# Editing a nanobody against the ribosomal silencing factor RsfS

RsfS is a bacterial protein that binds the large ribosomal subunit and keeps it from joining the small one. The target here was RsfS from Acanthopleuribacteraceae, possibly a single domain of it. The binding site covered a face of its β-sheet and the adjoining loops and helices, where aromatic and aliphatic side chains lay beside several acidic ones.

Target sequence: MHTEELLQFVISIAEEFKAVDLKTLHITEKCSFTDYFVIMTGTSTTHIQSIAEEITLRCKKAGHRPTDVEGMSKGEWTLIDFGDVVVHIFSAEKREFYNLEEIWKQIEAPDLDRELAVGQQVAER

Starting nanobody: QVQLVESGGGSVQAGGSLRLSCAASGRLFSFAAMAWFRQAPGKERENVAVINWNGGSTYYAESVKGRFTISRDNAKNTVYLQMNSLKPEDTAVYYCAADLPGFDVVRSEGEYEYWGQGTQVTVSS

Folding the sequences together gives this model.
Amino acid sequence: MHTEELLQFVISIAEEFKAVDLKTLHITEKCSFTDYFVIMTGTSTTHIQSIAEEITLRCKKAGHRPTDVEGMSKGEWTLIDFGDVVVHIFSAEKREFYNLEEIWKQIEAPDLDRELAVGQQVAER
Amino acid sequence: QVQLVESGGGSVQAGGSLRLSCAASGRLFSFAAMAWFRQAPGKERENVAVINWNGGSTYYAESVKGRFTISRDNAKNTVYLQMNSLKPEDTAVYYCAADLPGFDVVRSEGEYEYWGQGTQVTVSS
Repeated sequence: MHTEELLQFVISIAEEFKAVDLKTLHITEKCSFTDYFVIMTGTSTTHIQSIAEEITLRCKKAGHRPTDVEGMSKGEWTLIDFGDVVVHIFSAEKREFYNLEEIWKQIEAPDLDRELAVGQQVAER
Repeated sequence: QVQLVESGGGSVQAGGSLRLSCAASGRLFSFAAMAWFRQAPGKERENVAVINWNGGSTYYAESVKGRFTISRDNAKNTVYLQMNSLKPEDTAVYYCAADLPGFDVVRSEGEYEYWGQGTQVTVSS
């Protein structure tokens, strides 16, 4: 499954399980780490965990096992690393994803090469 | 999953300097808040410094403020603690810890899931 197919599959699962405020950032030219962030909000610890479990399970059955899953037990900010796609599932209270989205938007401005070259040693935005 | 290995400890005269390093493994290091803790003989482990996921926010214990500097190099998956003007009361085992995922500077050791083995720092008068 190509990166764009994986991306759409993740999005469809998140929508089915009623993830809130789903955003996709295409960061291929800004970061060698991954191609996409998929960012969303769950309404409770249980909701976040359910979204993460379903994304993980269905992607695994489709031949895309994540290389890492972090933050599942707290259910406040869960990361699912598929390599080319990294999924972020936040609680509303831990919604630092505005800062994450804002940092990547600002990277489109003057600091893109600096962030990629130095591994983000400089800036929270 | 993150594994942490500290280095750079040793013995130094009061007024001297040391630089501790914490090498991290894992693709998701860039989303971790990182901290240094220390434990002197017969004392509880205490937070020394914290740096958020992208280096934009830091926190220092009052006892080290102005003397210690935490920094990170996400390209090298490494966190540093530069310790200047060292005093005998800085003698302790120093531990690197990670809260993954972690946006914010958090001081409570219960928030940190991943820990290094510790490195000894001894400051003689």

None of these nanobodies was made or assayed, and all structures and binding effects are computed predictions. Residues are numbered sequentially along each chain, not by an antibody scheme. A script chose the edits, and each mutant was compared with the best design so far, called the template, from which it was built.

## R27Y and L28Y

Putting two tyrosines into CDR1, R27Y and L28Y, was predicted to destabilize the complex greatly. In the template, binder Arg27 formed a salt bridge with target Asp81 and hydrogen-bonded to the backbone of Phe33 and Gly83. Binder Leu28 lay against target Asp68, Glu70, Leu79 and Asp81.

Tyrosine cannot replace arginine's charge and is bulkier than leucine, so either edit could have hurt. The mutant could not be placed reliably on the target, leaving its contacts unknown.

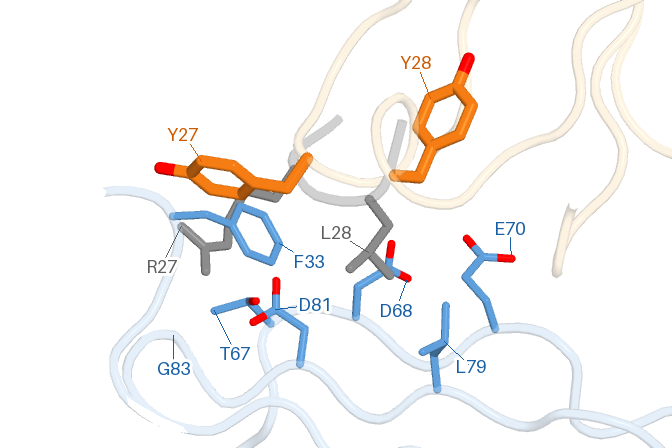
R27Y and L28Y overlaid on the template's pose, with old side chains in gray, new ones in orange and target residues, including Phe33, Leu79 and Asp81, in blue. Each close-up shows one of several predicted models, with close polar atoms joined by dashes; only those that persist from model to model count as bonds in the text.

## F31Y and E111T

The mutant carrying F31Y in CDR1 and E111T in CDR3 ranked lower. Binder Phe31 had nestled among target Phe33, Phe37, Trp77, Leu79 and His88, while binder Glu111 paired with target Lys74. A hydroxyl is costly to bury in a mostly nonpolar pocket, and threonine cannot form a salt bridge. Both explanations remained inferences, since no dependable structure emerged.

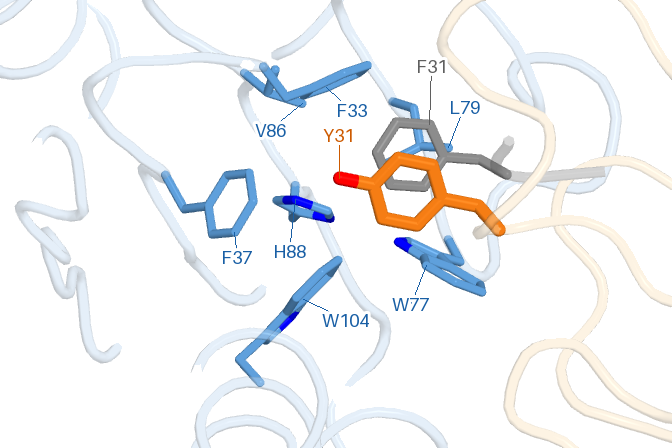
F31Y among target Phe33, Phe37, Trp77, Leu79 and His88.

## F31Y and D104L

Combined with D104L in CDR3, F31Y gave a mutant far less likely to bind, by the model. Binder Asp104 had no persistent target contact to lose, and the mutant's position was uncertain, so the contacts did not explain why this pairing fared so poorly.

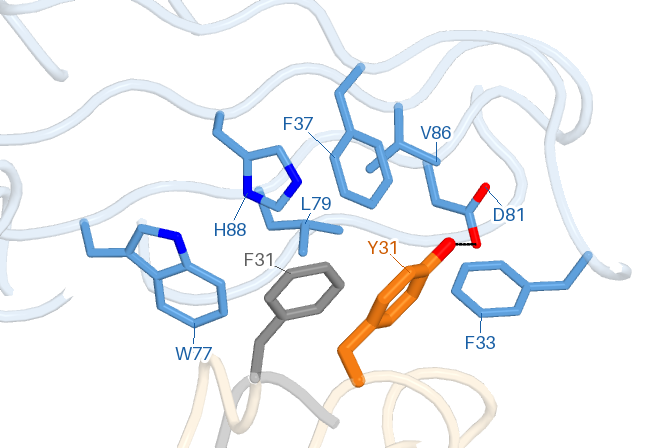
F31Y with target Phe33, Trp77, Leu79, Asp81 and His88.

## L100V

On its own, the CDR3 edit L100V was predicted to be very harmful. Binder Leu100 had rested against target Glu70. Valine is one carbon shorter and may have failed to reach it, although no trustworthy pose was available to check. Even an edit that preserves hydrophobicity can carry a large predicted cost.

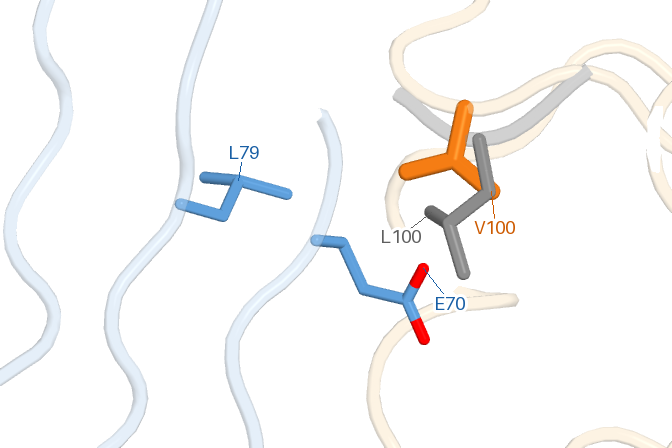
L100V overlaid on the template's pose beside target Glu70 and Leu79.

## F31S and E111T

F31S with E111T was far inferior by the score, and the model settled on no clear arrangement. Serine would leave most of the space around binder position 31 unfilled, while threonine again removed a charge that had paired with target Lys74. The milder loss with F31Y and E111T suggested that removing the ring cost more than adding a hydroxyl to it.

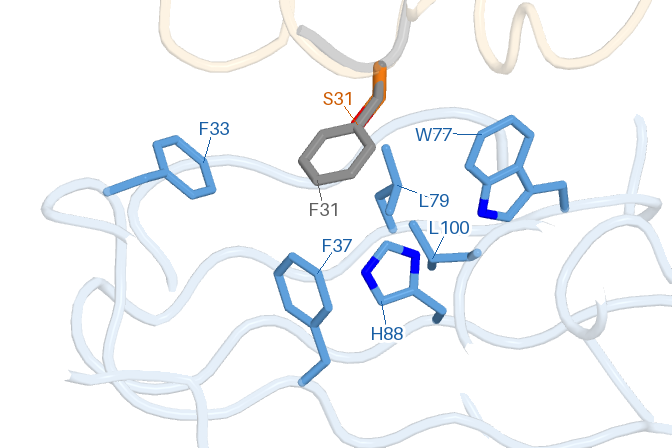
F31S overlaid on the template's pose among target Phe33, Phe37, Trp77 and Leu79.

## L28R

The single edit L28R ranked far lower than the template. Arginine might seem suited to target Asp68, Glu70 and Asp81, but binder Leu28 also touched the nonpolar target Leu79. The mutant's placement was unresolved, but a plausible reading was that this spot needed compact hydrophobic packing more than an opposite charge.

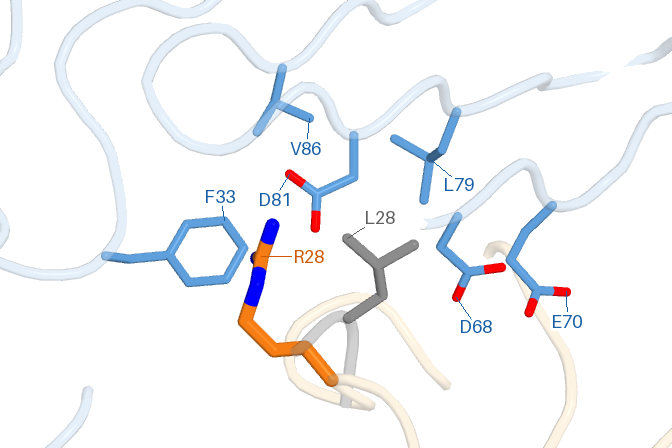
L28R overlaid on the template's pose near target Asp68, Glu70, Leu79 and Asp81.

## S30D and G56E

Adding two acids, S30D in CDR1 and G56E in CDR2, was predicted to destabilize the complex. Neither original residue had a lasting target contact, and the mutant had no well-defined pose. Repulsion from the acidic target was possible, but the contacts offered no direct explanation.

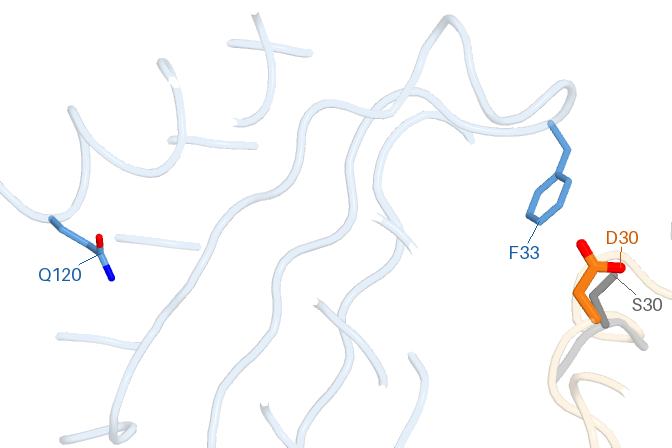
S30D with target Phe33 and Gln120.

## G56F and Y114K

Together, G56F and Y114K were predicted to be harmless, ranking about level with the template, which was retained. Binder position 56 still found no regular partner. In CDR3, Tyr114 had touched and hydrogen-bonded to target Glu70, and Lys114 formed a salt bridge there instead. Binder Glu113 also no longer sat close to the like charge of Glu70. The exchange of contacts apparently brought no net gain.

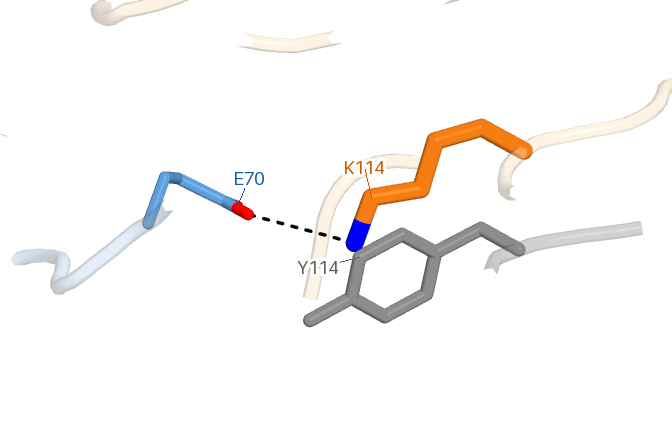
Y114K beside target Glu70.

## F31I and D104N

By the model, F31I with D104N made binding much less likely. Isoleucine is hydrophobic but lacks the flat ring that binder Phe31 presented to the target's aromatic pocket. Asparagine removed a charge from binder position 104, which had no stable partner. The ring was the likelier loss, though paired edits and an uncertain structure left that open.

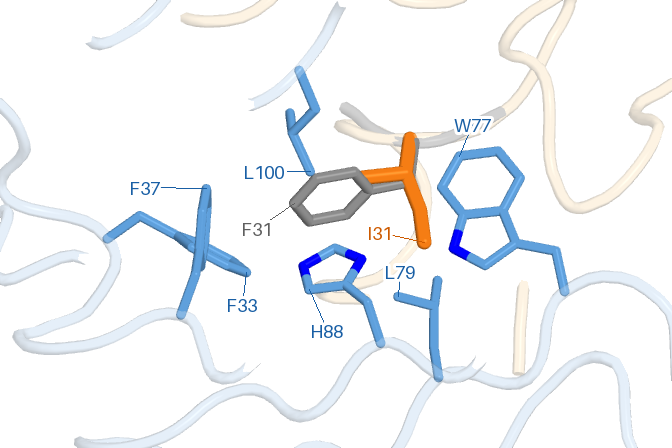
F31I overlaid on the template's pose among target Phe33, Phe37, Trp77 and His88.

## L100Q and D104E

The CDR3 pair L100Q and D104E was predicted to be strongly destabilizing. Glutamine put a polar amide where binder Leu100 had offered a nonpolar surface to target Glu70, and glutamate lengthened the acid at binder position 104. No reliable complex was obtained. Taken with L100V, the result suggested that position 100 needed both sufficient size and hydrophobicity.

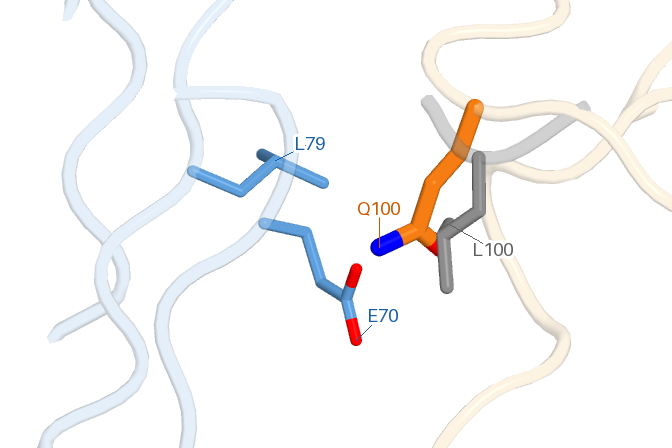
L100Q overlaid on the template's pose near target Glu70 and Leu79.

## S30R and G102S

The mutant with S30R in CDR1 and G102S in CDR3 ranked higher and became the template. Unlike the serine it replaced, binder Arg30 reached the target, lying against Phe33 and forming a salt bridge with Asp113. Binder Gly102 had grazed target Trp77, and Ser102 lightly brushed both Trp77 and Tyr98. The nanobody also shifted, bringing its Asp104 against target Tyr98.

Arginine's long, positively charged side chain suited a spot with both aromatic and acidic neighbors, but neither edit was tried alone, so the gain belonged to the pair.

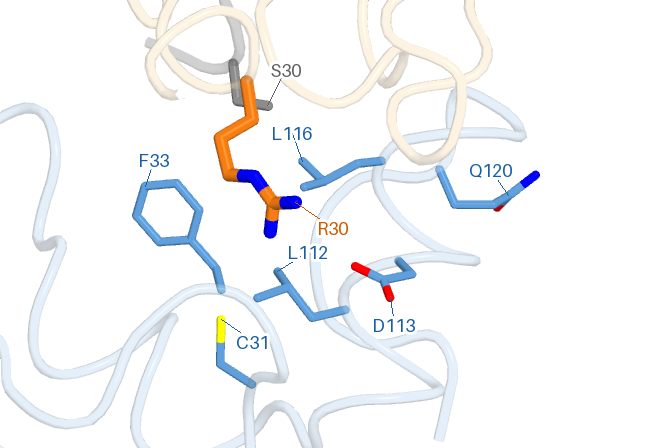
S30R with target Phe33, Leu112, Asp113 and Leu116.

## F31W

Made on the new template, F31W was inferior by the score. Binder Trp31 kept the contacts with target Phe37, Trp77, Leu79 and His88 and gained target Leu100, but lost target Phe33 and Trp104, which Phe31 touched in this template. The larger ring seemed to sit differently in the pocket, suggesting that aromatic character alone was not enough.

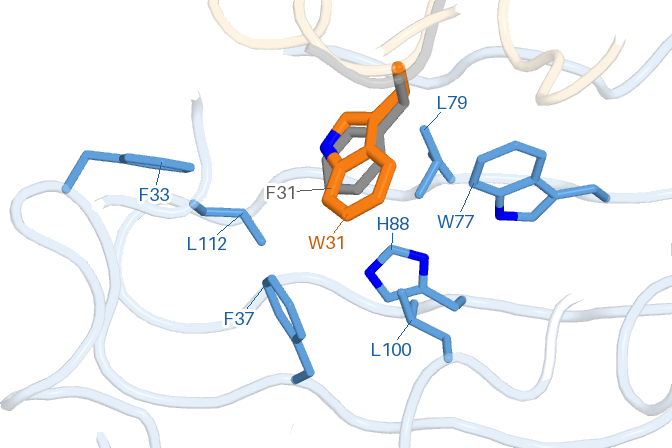
F31W among target Phe33, Phe37, Trp77, His88 and Leu100.

## L28K and D104Y

L28K with D104Y was predicted to be highly harmful. Lysine, like arginine before it, put a charge where binder Leu28 had met target Leu79 and the surrounding acids. Binder Asp104 now had something to lose as well, a hydrogen bond to target Tyr98. The model could not position this mutant with confidence, and either edit may have been responsible.

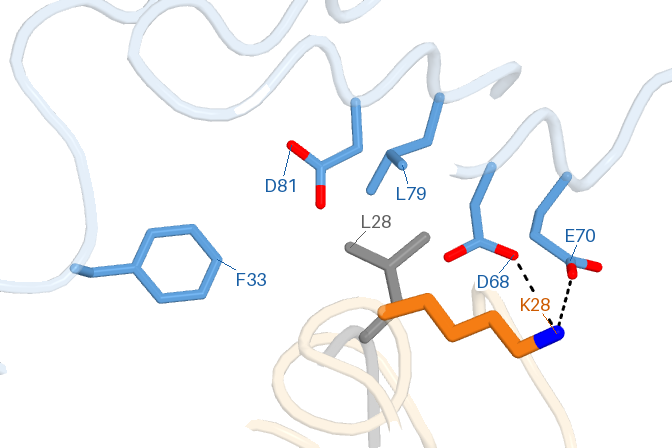
L28K near target Asp68, Glu70, Leu79 and Asp81.

## F103Y and D104F

The neighboring CDR3 edits F103Y and D104F ranked far lower. Binder Phe103 had contacted target Trp77, Tyr98 and Leu100, whereas Tyr103 kept only Tyr98. Binder Phe104 met target Phe97 but could not make aspartate's hydrogen bond to Tyr98. The nanobody moved, and its Trp53 lost contact with target Ile103. The new aromatic contact apparently did not make up for these losses.

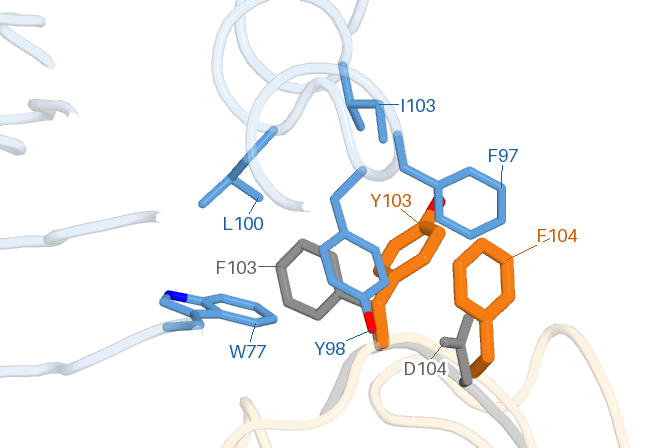
F103Y and D104F with target Trp77, Phe97, Tyr98, Leu100 and Ile103.

## L100I and Y114R

L100I and Y114R, both in CDR3, were together predicted to stabilize the complex and were carried forward. Binder Ile100 preserved leucine's size and its packing against target Glu70, while Arg114 replaced tyrosine's contacts with a salt bridge to the same acid.

As the pose adjusted, binder Val2 and Glu111 gained backbone hydrogen bonds to target Glu70 and Lys74, respectively. Binder Glu113 no longer crowded Glu70 and hydrogen-bonded to target Ser73. In return, binder Phe31 lost target Phe37, and binder Trp53 lost target Ile103. Lys114 had made a similar salt bridge in a mutant that gained nothing, so that bridge alone was an incomplete explanation.

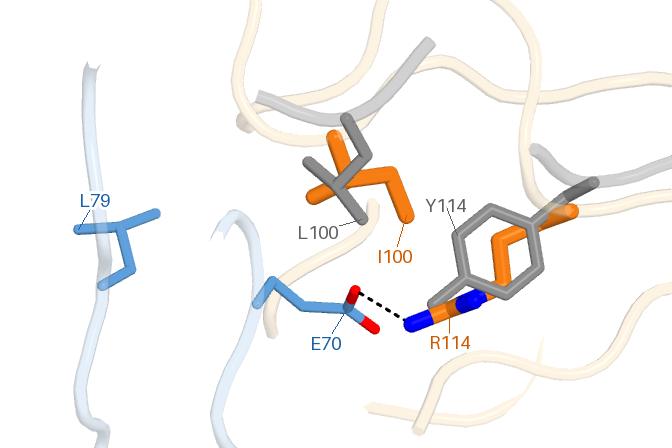
L100I and Y114R with target Glu70 and Leu79.

## W53M

The CDR2 edit W53M was superior by the score and entered the template. Binder Trp53 had only skimmed target Gln120, and Met53 made similarly faint contact with target Trp77 and Ile107. Elsewhere, binder Phe31 regained target Phe37 but lost Trp77, and binder Pro101 lost target Glu70. A slimmer, flexible side chain may have let the loops settle, but the contacts did not clearly account for the gain.

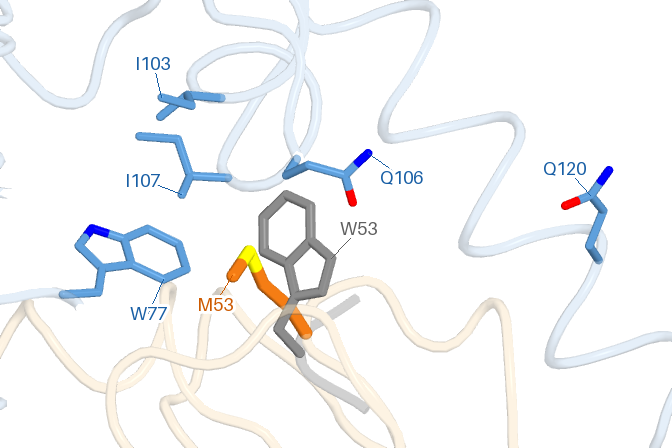
W53M with target Trp77, Ile103, Ile107 and Gln120.

## The resulting nanobody

The best design carried S30R, W53M, L100I, G102S and Y114R. It ranked far higher than the starting nanobody, and its interface was predicted with confidence.

Final sequence: QVQLVESGGGSVQAGGSLRLSCAASGRLFRFAAMAWFRQAPGKERENVAVINMNGGSTYYAESVKGRFTISRDNAKNTVYLQMNSLKPEDTAVYYCAADIPSFDVVRSEGEYERWGQGTQVTVSS

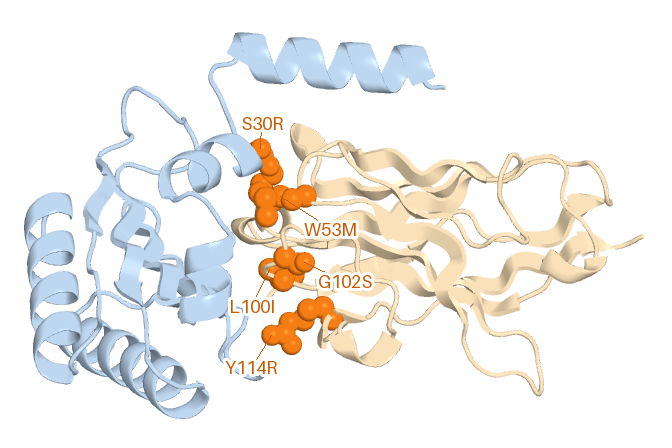
The whole final complex, with the target in pale blue, the binder in pale orange and side chains that differ from the start as orange spheres.

## What RsfS wants from a binder

The predictions favored a closely fitted hydrophobic center. Binder Leu28 and Pro101 lay against target Leu79, and binder Phe31 filled the pocket formed by Phe33, Phe37, Leu79 and His88. Binder Phe103 met target Trp77, Tyr98 and Ile103. Leucine or isoleucine suited binder position 100, and methionine was preferred to tryptophan at 53.

Around that center, they favored matched polar partners: binder Arg27 with target Asp81, binder Arg114 with target Glu70, binder Asp99 and Glu111 with target Lys74, and binder Asp104 with target Tyr98. Binder Arg30 still leaned on target Phe33 in the final model, although its salt bridge did not persist.

The clearest edits to avoid, each predicted to be harmful alone, were L28R, F31W and L100V. Paired edits gave less direct evidence against other replacements of binder Leu28 and Phe31, and against changing Arg27, Phe103, Asp104 or Glu111. Despite the target's acidity, the predictions accommodated added positive charge at positions 30 and 114 but not in place of Leu28.